The binder covered a patch of RNA 2',3'-cyclic phosphodiesterase from Streptomyces where an alanine-rich helix lay beside the N-terminal segment, a stretch of strand and a charged loop. Every structure and binding effect described here came from a structure prediction model, with nothing measured at the bench.

Target sequence: MAEEQTITVFTSLEIPTQLVDSMITMQQGRDEMEPQHRDAIHLTLAFLGRLDAEKLADAAAFLSGKTWTAPLIRFTGQVRHGSWALKSDPDYHYDEATIQKGEQIRLGIEPVPELLGIYSDLTRNLGGAEDDYWPHVTLGVARRNVPAASMNTLDIPRQGGPARSLDLRQESEEAHHRVLVTRDFS

Starting minibinder, 65 residues: MTREQKRRLDEIIETLITILQRLAGLYQDTVNAEGEESENAQTIFAIMVDLYAILFKLIILYDNN

Backbone model:
Amino acid sequence: MAEEQTITVFTSLEIPTQLVDSMITMQQGRDEMEPQHRDAIHLTLAFLGRLDAEKLADAAAFLSGKTWTAPLIRFTGQVRHGSWALKSDPDYHYDEATIQKGEQIRLGIEPVPELLGIYSDLTRNLGGAEDDYWPHVTLGVARRNVPAASMNTLDIPRQGGPARSLDLRQESEEAHHRVLVTRDFS
Amino acid sequence: MTREQKRRLDEIIETLITILQRLAGLYQDTVNAEGEESENAQTIFAIMVDLYAILFKLIILYDNN
Repeated sequence: MAEEQTITVFTSLEIPTQLVDSMITMQQGRDEMEPQHRDAIHLTLAFLGRLDAEKLADAAAFLSGKTWTAPLIRFTGQVRHGSWALKSDPDYHYDEATIQKGEQIRLGIEPVPELLGIYSDLTRNLGGAEDDYWPHVTLGVARRNVPAASMNTLDIPRQGGPARSLDLRQESEEAHHRVLVTRDFS
Repeated sequence: MTREQKRRLDEIIETLITILQRLAGLYQDTVNAEGEESENAQTIFAIMVDLYAILFKLIILYDNN
């Protein structure tokens, strides 16, 4: 018990309820996919990684002291697949044509200026910047290998809405990515 | 820890998160009325920092069981 304790933390947007509902509909009847739980659905901004208590308090304090405009959230219609966790596996080889077991199925979000502005503010102050940030929401995780083209049948809506809130979340599947801080836009 | 104890701990954690959310609102109101550098704003902020440290310990307890 002398080991340093950390929790894994990220910042995210809560997407409009009607978009969450559409994702739940897209999940229905697809046994090839472990669906993302309604409470865990989010648009990741800055991924802060493993934080100790001091760094957690710093991140929470930064979020409490800033105000932002709610960005428009709209699906682009693009679907990608991949896995951050599997990239560390030397036997994992990305194949664009095949969604592999354990990969996330991700729906692209339009990178409007307000969204990218929040991302930039968070990454400059808290870290976690990515070279090729692609805003997205995870629909589910593949239970088996399937053709990527099988996702062409998803009924992805064109209508969007304003983000509901900016959250700080603990990465925890058991707790459905527990929300530690919420900043409502409205 | 039993499953029931873990549920009770989760409820405690969520309650503390709710308290912190309310305290963050009070912080913002205090900054708006008195300024960020006011003694009251700084005191509320320091209290929030301390409560996040307690929240962290509760989450670690939850995760380890």

The binder's first helix ran along target E174, R178, L180 and T182. Its second lay mainly against the target helix around A57 and the N-terminal residues Q5 to I7. Each variant below made one mutation in the best design so far, the incumbent, and was compared with it.

## Variant 1: A24->Q

Per the model, binding after A24->Q fell below that of the starting design. This first-helix alanine had only grazed target S64. Glutamine settled against that serine, but binder Q21 lost its hydrogen bond to the backbone of target T182, suggesting that the longer side chain disturbed the helix's fit.

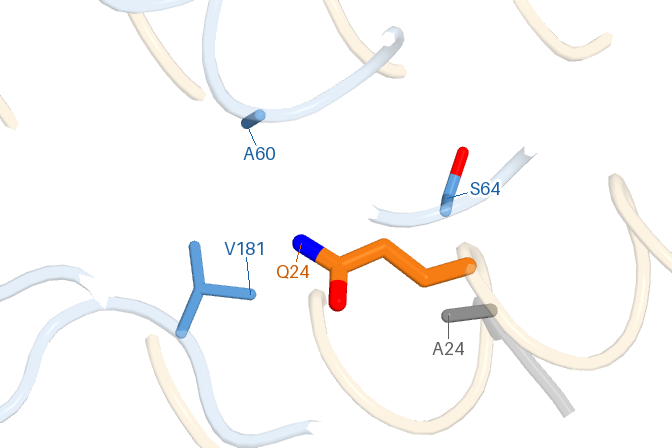
A24->Q near target A60, S64 and V181, with the old side chain in gray, the new one in orange and target residues in blue. In every panel, a dashed line is a polar contact in that particular model; the text counts only contacts that most of the models share.

## Variant 2: Y52->L

Y52->L: no predicted change in binding. On the second helix, tyrosine had rested on target A57 and A60, while leucine met L56 and A57. Binder Q21 again lost its bond to target T182, so that loss need not bring a net penalty. The starting design stayed in place.

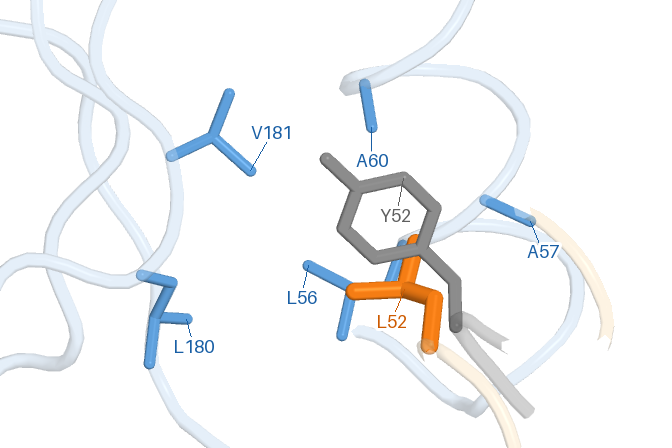
Y52->L among target L56, A57, A60, L180 and V181.

## Variant 3: M48->K

With M48->K, the binder was predicted to grip the target far less well. The second-helix methionine had no consistent target contact, and lysine only brushed target S64. These contacts do not explain so large a drop, though placing a charge in a partly sheltered spot may have been costly.

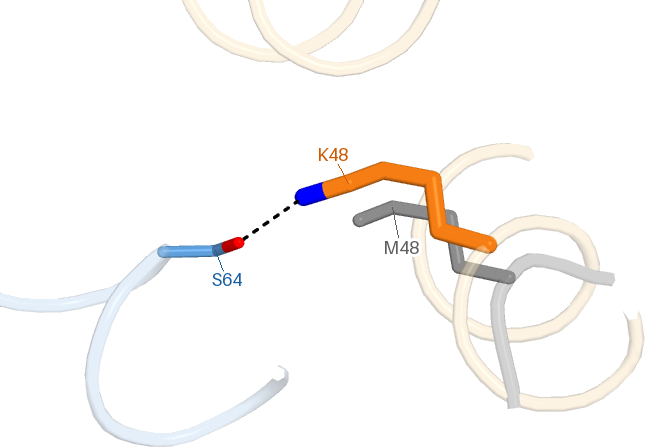
M48->K beside target S64.

## Variant 4: V49->I

Modelled binding after V49->I stayed level with the incumbent's. Valine, on the second helix, had scarcely reached target A57, and isoleucine's extra carbon closed the gap. The closer contact brought no evident benefit, and valine was retained.

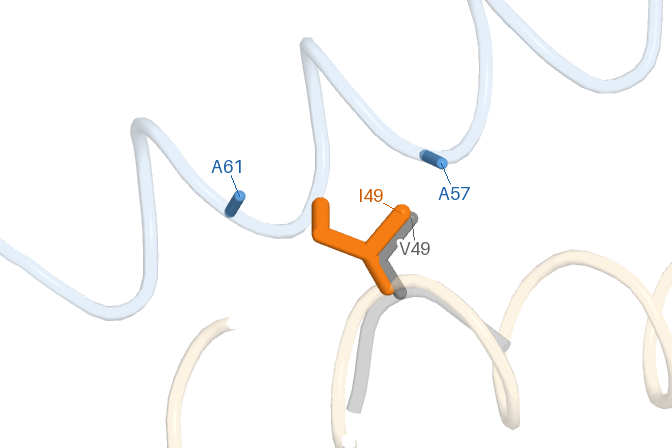
V49->I near target A57 and A61.

## Variant 5: Q28->D

Q28->D made no real difference to predicted binding. This first-helix position went from skimming target S64 to resting on G65. Other contacts were reshuffled: binder A24 and M48 gained target A60 and A57 respectively, binder F45 moved from target A61 to E54, and binder I60 left target Q5. Gains and losses may have cancelled, and the mutation was not kept.

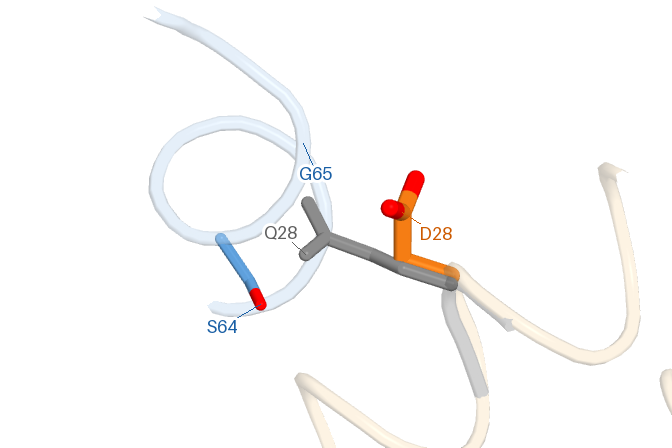
Q28->D near target S64 and G65, with the old binder laid onto the new pose.

## Variant 6: I17->N

With I17->N, the computed grip was about the same. The first-helix isoleucine had leaned on target R178 and L180, whereas asparagine hydrogen-bonded to the L180 backbone. The pose shifted, adding contacts with target A61, S64 and G65 while parting binder I13 and E14 from target R178 and binder Q21 from target T182. This looked like an even trade, and isoleucine stayed.

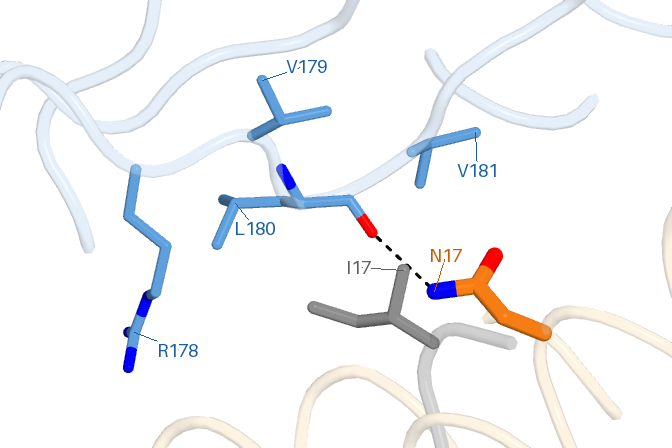
I17->N alongside target R178, V179, L180 and V181.

## Variant 7: F56->Q

Per the model, binding after F56->Q rose far above the incumbent's. The second-helix phenylalanine had pressed against target Q5, T6, I7, D52, A53 and L56. Glutamine kept I7 and L56 and hydrogen-bonded to the backbone of target L51. A site with exposed backbone groups plausibly suited a flexible amide better than a bulky ring unable to pair with them.

Elsewhere, binder A24 and M48 came to rest on target A60 and A57, binder F45 left target A61, and binder D63 drew near the like charge of target E174. This variant became the incumbent.

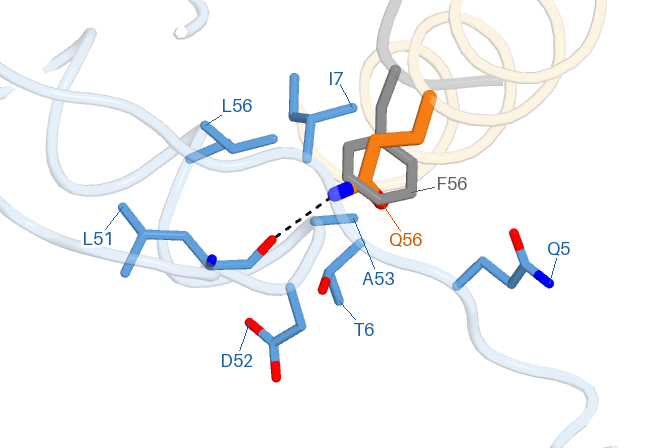
F56->Q among target Q5, T6, I7, L51, D52, A53 and L56.

## Variant 8: Q28->Y

Q28->Y: a far worse binder in the prediction. In the new incumbent, binder Q28 lay against target S64 and G65 and hydrogen-bonded to the backbone of A61. Tyrosine instead reached target P113 and E114, bonding to the latter, and binder Q56 lost its bond to target L51. The ring was probably too large for the original site.

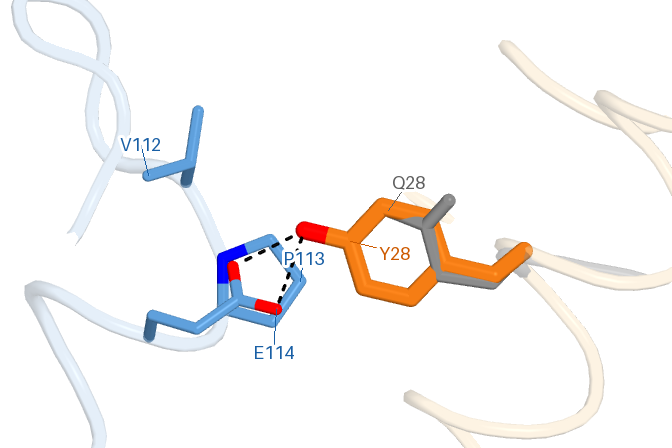
Q28->Y near target V112, P113 and E114, with the old binder laid onto the new pose.

## Variant 9: I59->L

With I59->L, the binder was expected to hold on about as well as before. Leucine preserved this second-helix position's contact with target I7 and added Q170 and R178, while binder D63 no longer sat close to target E174. Either hydrophobic shape seemed adequate, and isoleucine remained.

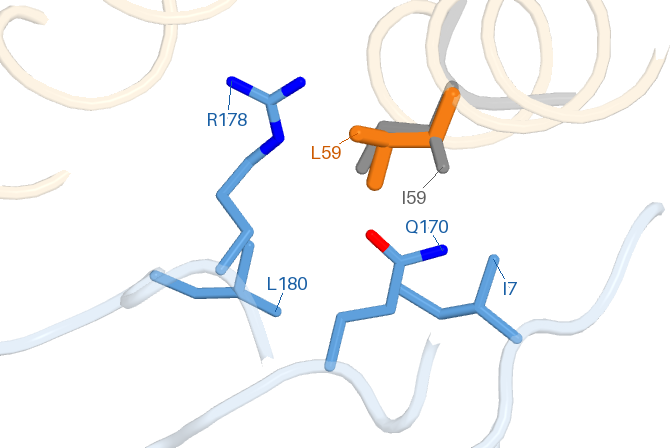
I59->L among target I7, Q170, R178 and L180.

## Variant 10: D63->H

Computed binding moved downward after D63->H. Near the end of the second helix, aspartate had hydrogen-bonded to target Q170 despite the nearby negative charge of target E174. Histidine lost that bond and merely grazed E174. The bond may have been worth more than the relief from repulsion.

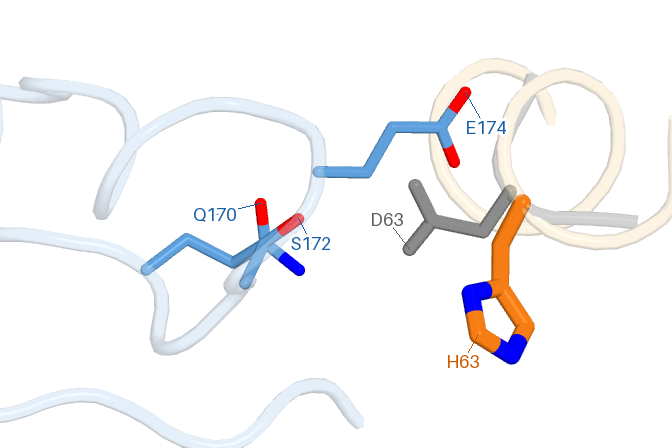
D63->H near target Q170, S172 and E174.

## Variant 11: I13->Y

I13->Y gave a much weaker predicted binder. Tyrosine still lay against target R178, as isoleucine had, but its first-helix neighbours let go: binder D10 and E14 lost their salt bridges to the arginine, and I17 lost its packing there. The large ring apparently kept its own contact at the expense of the surrounding network.

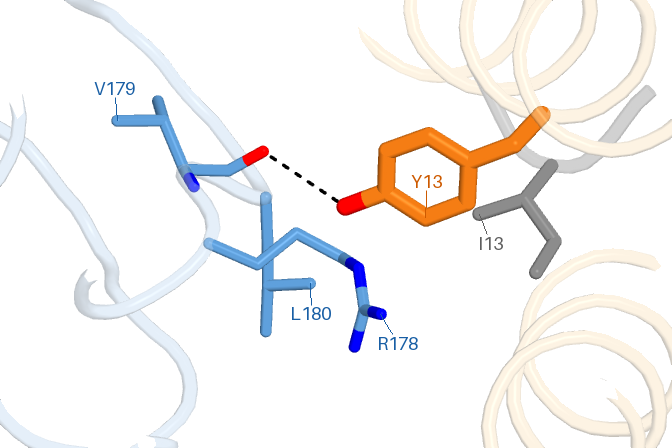
I13->Y beside target R178, V179 and L180.

## Variant 12: Q28->V

With Q28->V, the binder gripped the target better in the model. Valine gave up the hydrogen bond to the backbone of target A61 but stayed against S64 and G65. Farther away, binder Q56 switched its backbone bond from target L51 to I7 and picked up T6, while binder I59 reached target R178.

Given the neutral result for aspartate and the poor one for tyrosine, a compact, nonpolar side chain seemed to suit this spot, though the distant adjustments may also have contributed. This variant, carrying Q56 and V28, became the incumbent.

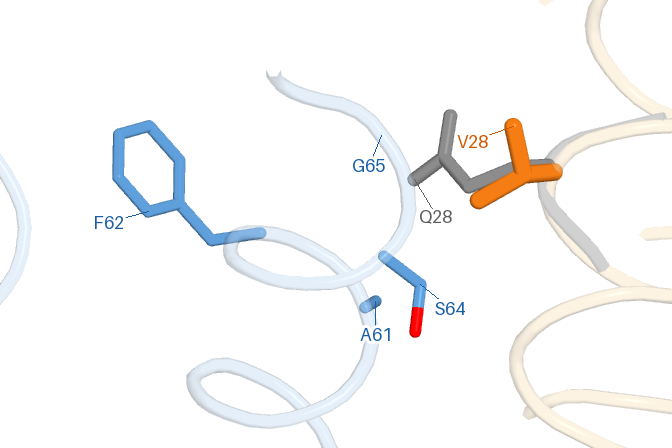
Q28->V near target A61, F62, S64 and G65.

## Variant 13: V49->Y

Predicted binding after V49->Y dropped far below the incumbent's. Valine by now sat against target A53 and E54, and so did tyrosine. However, binder Q56 traded its hold on target T6 and the I7 backbone for bonds to the L51 and A53 backbones. Binder I59 left target R178, while binder K6 gained a salt bridge to target E174. Since isoleucine had been tolerated earlier, the ring's greater bulk may have unseated the second helix.

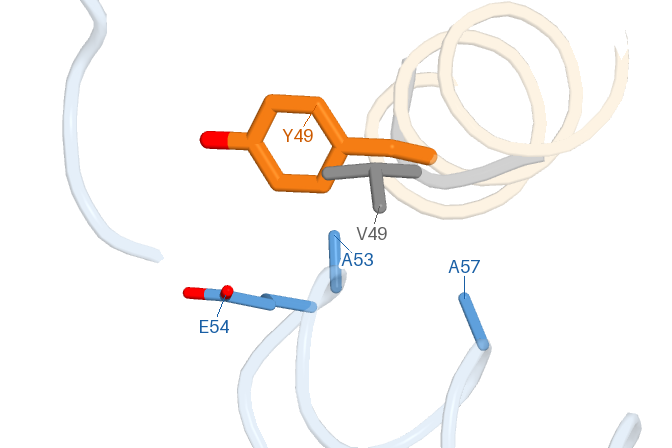
V49->Y beside target A53, E54 and A57.

## Variant 14: K6->R

K6->R: essentially unchanged binding, as modelled. Early in the first helix, the incumbent's lysine made only glancing contact with target E174, whereas arginine formed a salt bridge. Ion pairs at an interface's edge compete with water, which may explain the lack of gain. Lysine was kept.

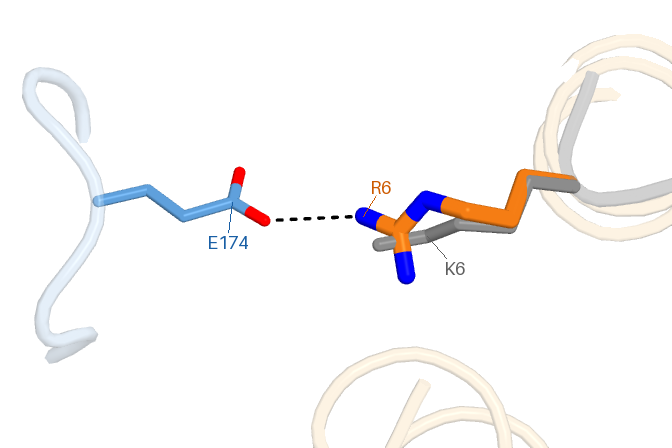
K6->R beside target E174.

## Variant 15: F45->K

With F45->K, the predicted grip held about steady. Like the second-helix phenylalanine, lysine lay along target A57 and D58, and it added a salt bridge to D58. That attraction perhaps only made up for the ring's lost nonpolar surface, and the incumbent stood.

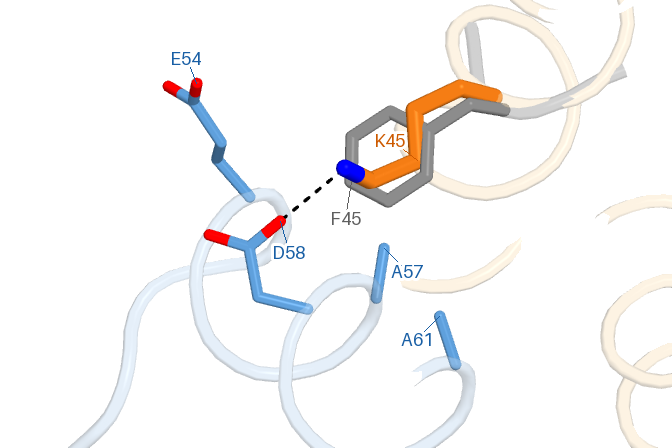
F45->K near target E54, A57, D58 and A61.

## Variant 16: E14->D

Per the model, binding after E14->D moved neither up nor down. The shorter acid preserved the salt bridge from the first helix to target R178, suggesting that the flexible arginine could accommodate either length. Glutamate stayed.

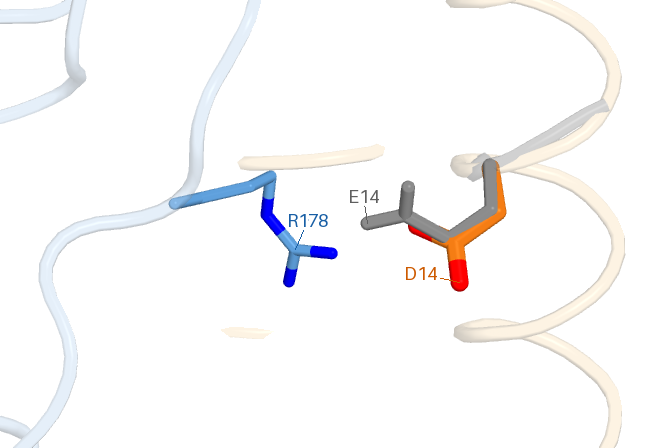
E14->D beside target R178.

## Variant 17: A24->S

A24->S left expected binding about where it was, and was not adopted. Serine rested on target A60 just as alanine had. Set beside the earlier decline with glutamine, this suggested that small size mattered more here than polarity.

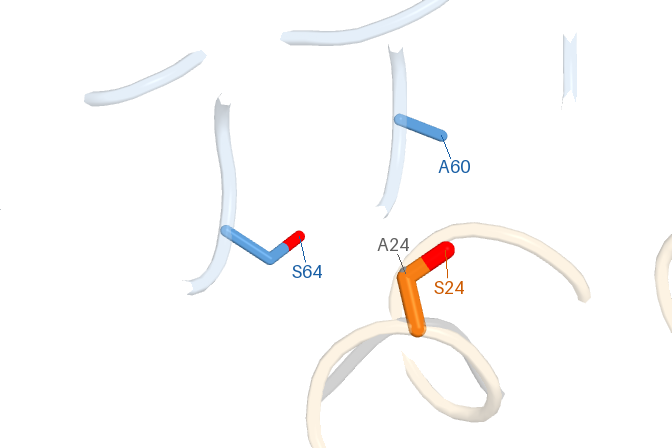
A24->S near target A60 and S64.

## What this target wants

The best design carried Q28->V/F56->Q and was predicted to bind far better than the start, with a confidently modelled interface.

Final sequence: MTREQKRRLDEIIETLITILQRLAGLYVDTVNAEGEESENAQTIFAIMVDLYAILQKLIILYDNN

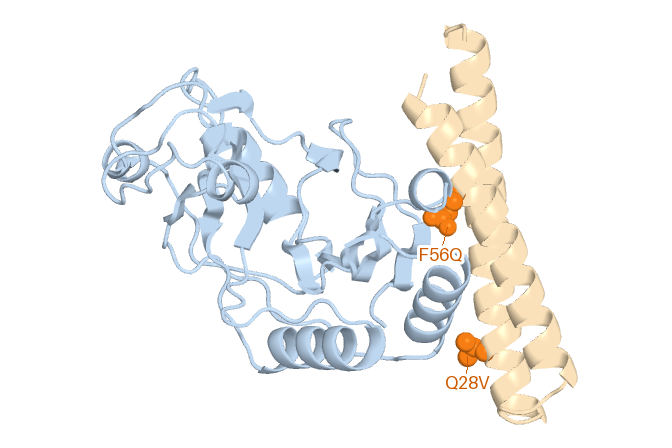
The final complex, with the target in pale blue, the binder in pale orange and the side chains changed by Q28->V/F56->Q as orange spheres.

The predictions favored glutamine over phenylalanine at binder position 56, where the final design hydrogen-bonded to the backbones of target Q5 and I7. At binder position 28, they favored compact, nonpolar valine against target S64 and G65.

Target R178 was a hub, met by the acids of binder D10 and E14 and the aliphatic side chains of I13, I17 and I59, although asparagine was tolerated at 17 in a shifted pose. Binder Q21 and D63 supplied hydrogen bonds to target T182 and Q170. The target's alanine-rich helix was covered by the largely nonpolar binder residues A24, Y27, F45, M48, V49 and Y52. Within that group, the model preferred a small residue at 24 and a modest branched one at 49, and it accepted lysine at 45 or leucine at 52.

The changes to avoid in the binder, by these predictions, were tyrosine at 13, 28 or 49 and lysine at 48, followed by glutamine at 24 and histidine at 63. Extra salt bridges brought no predicted gain. The model favored side chains that fitted their own site while leaving the network around target R178 intact.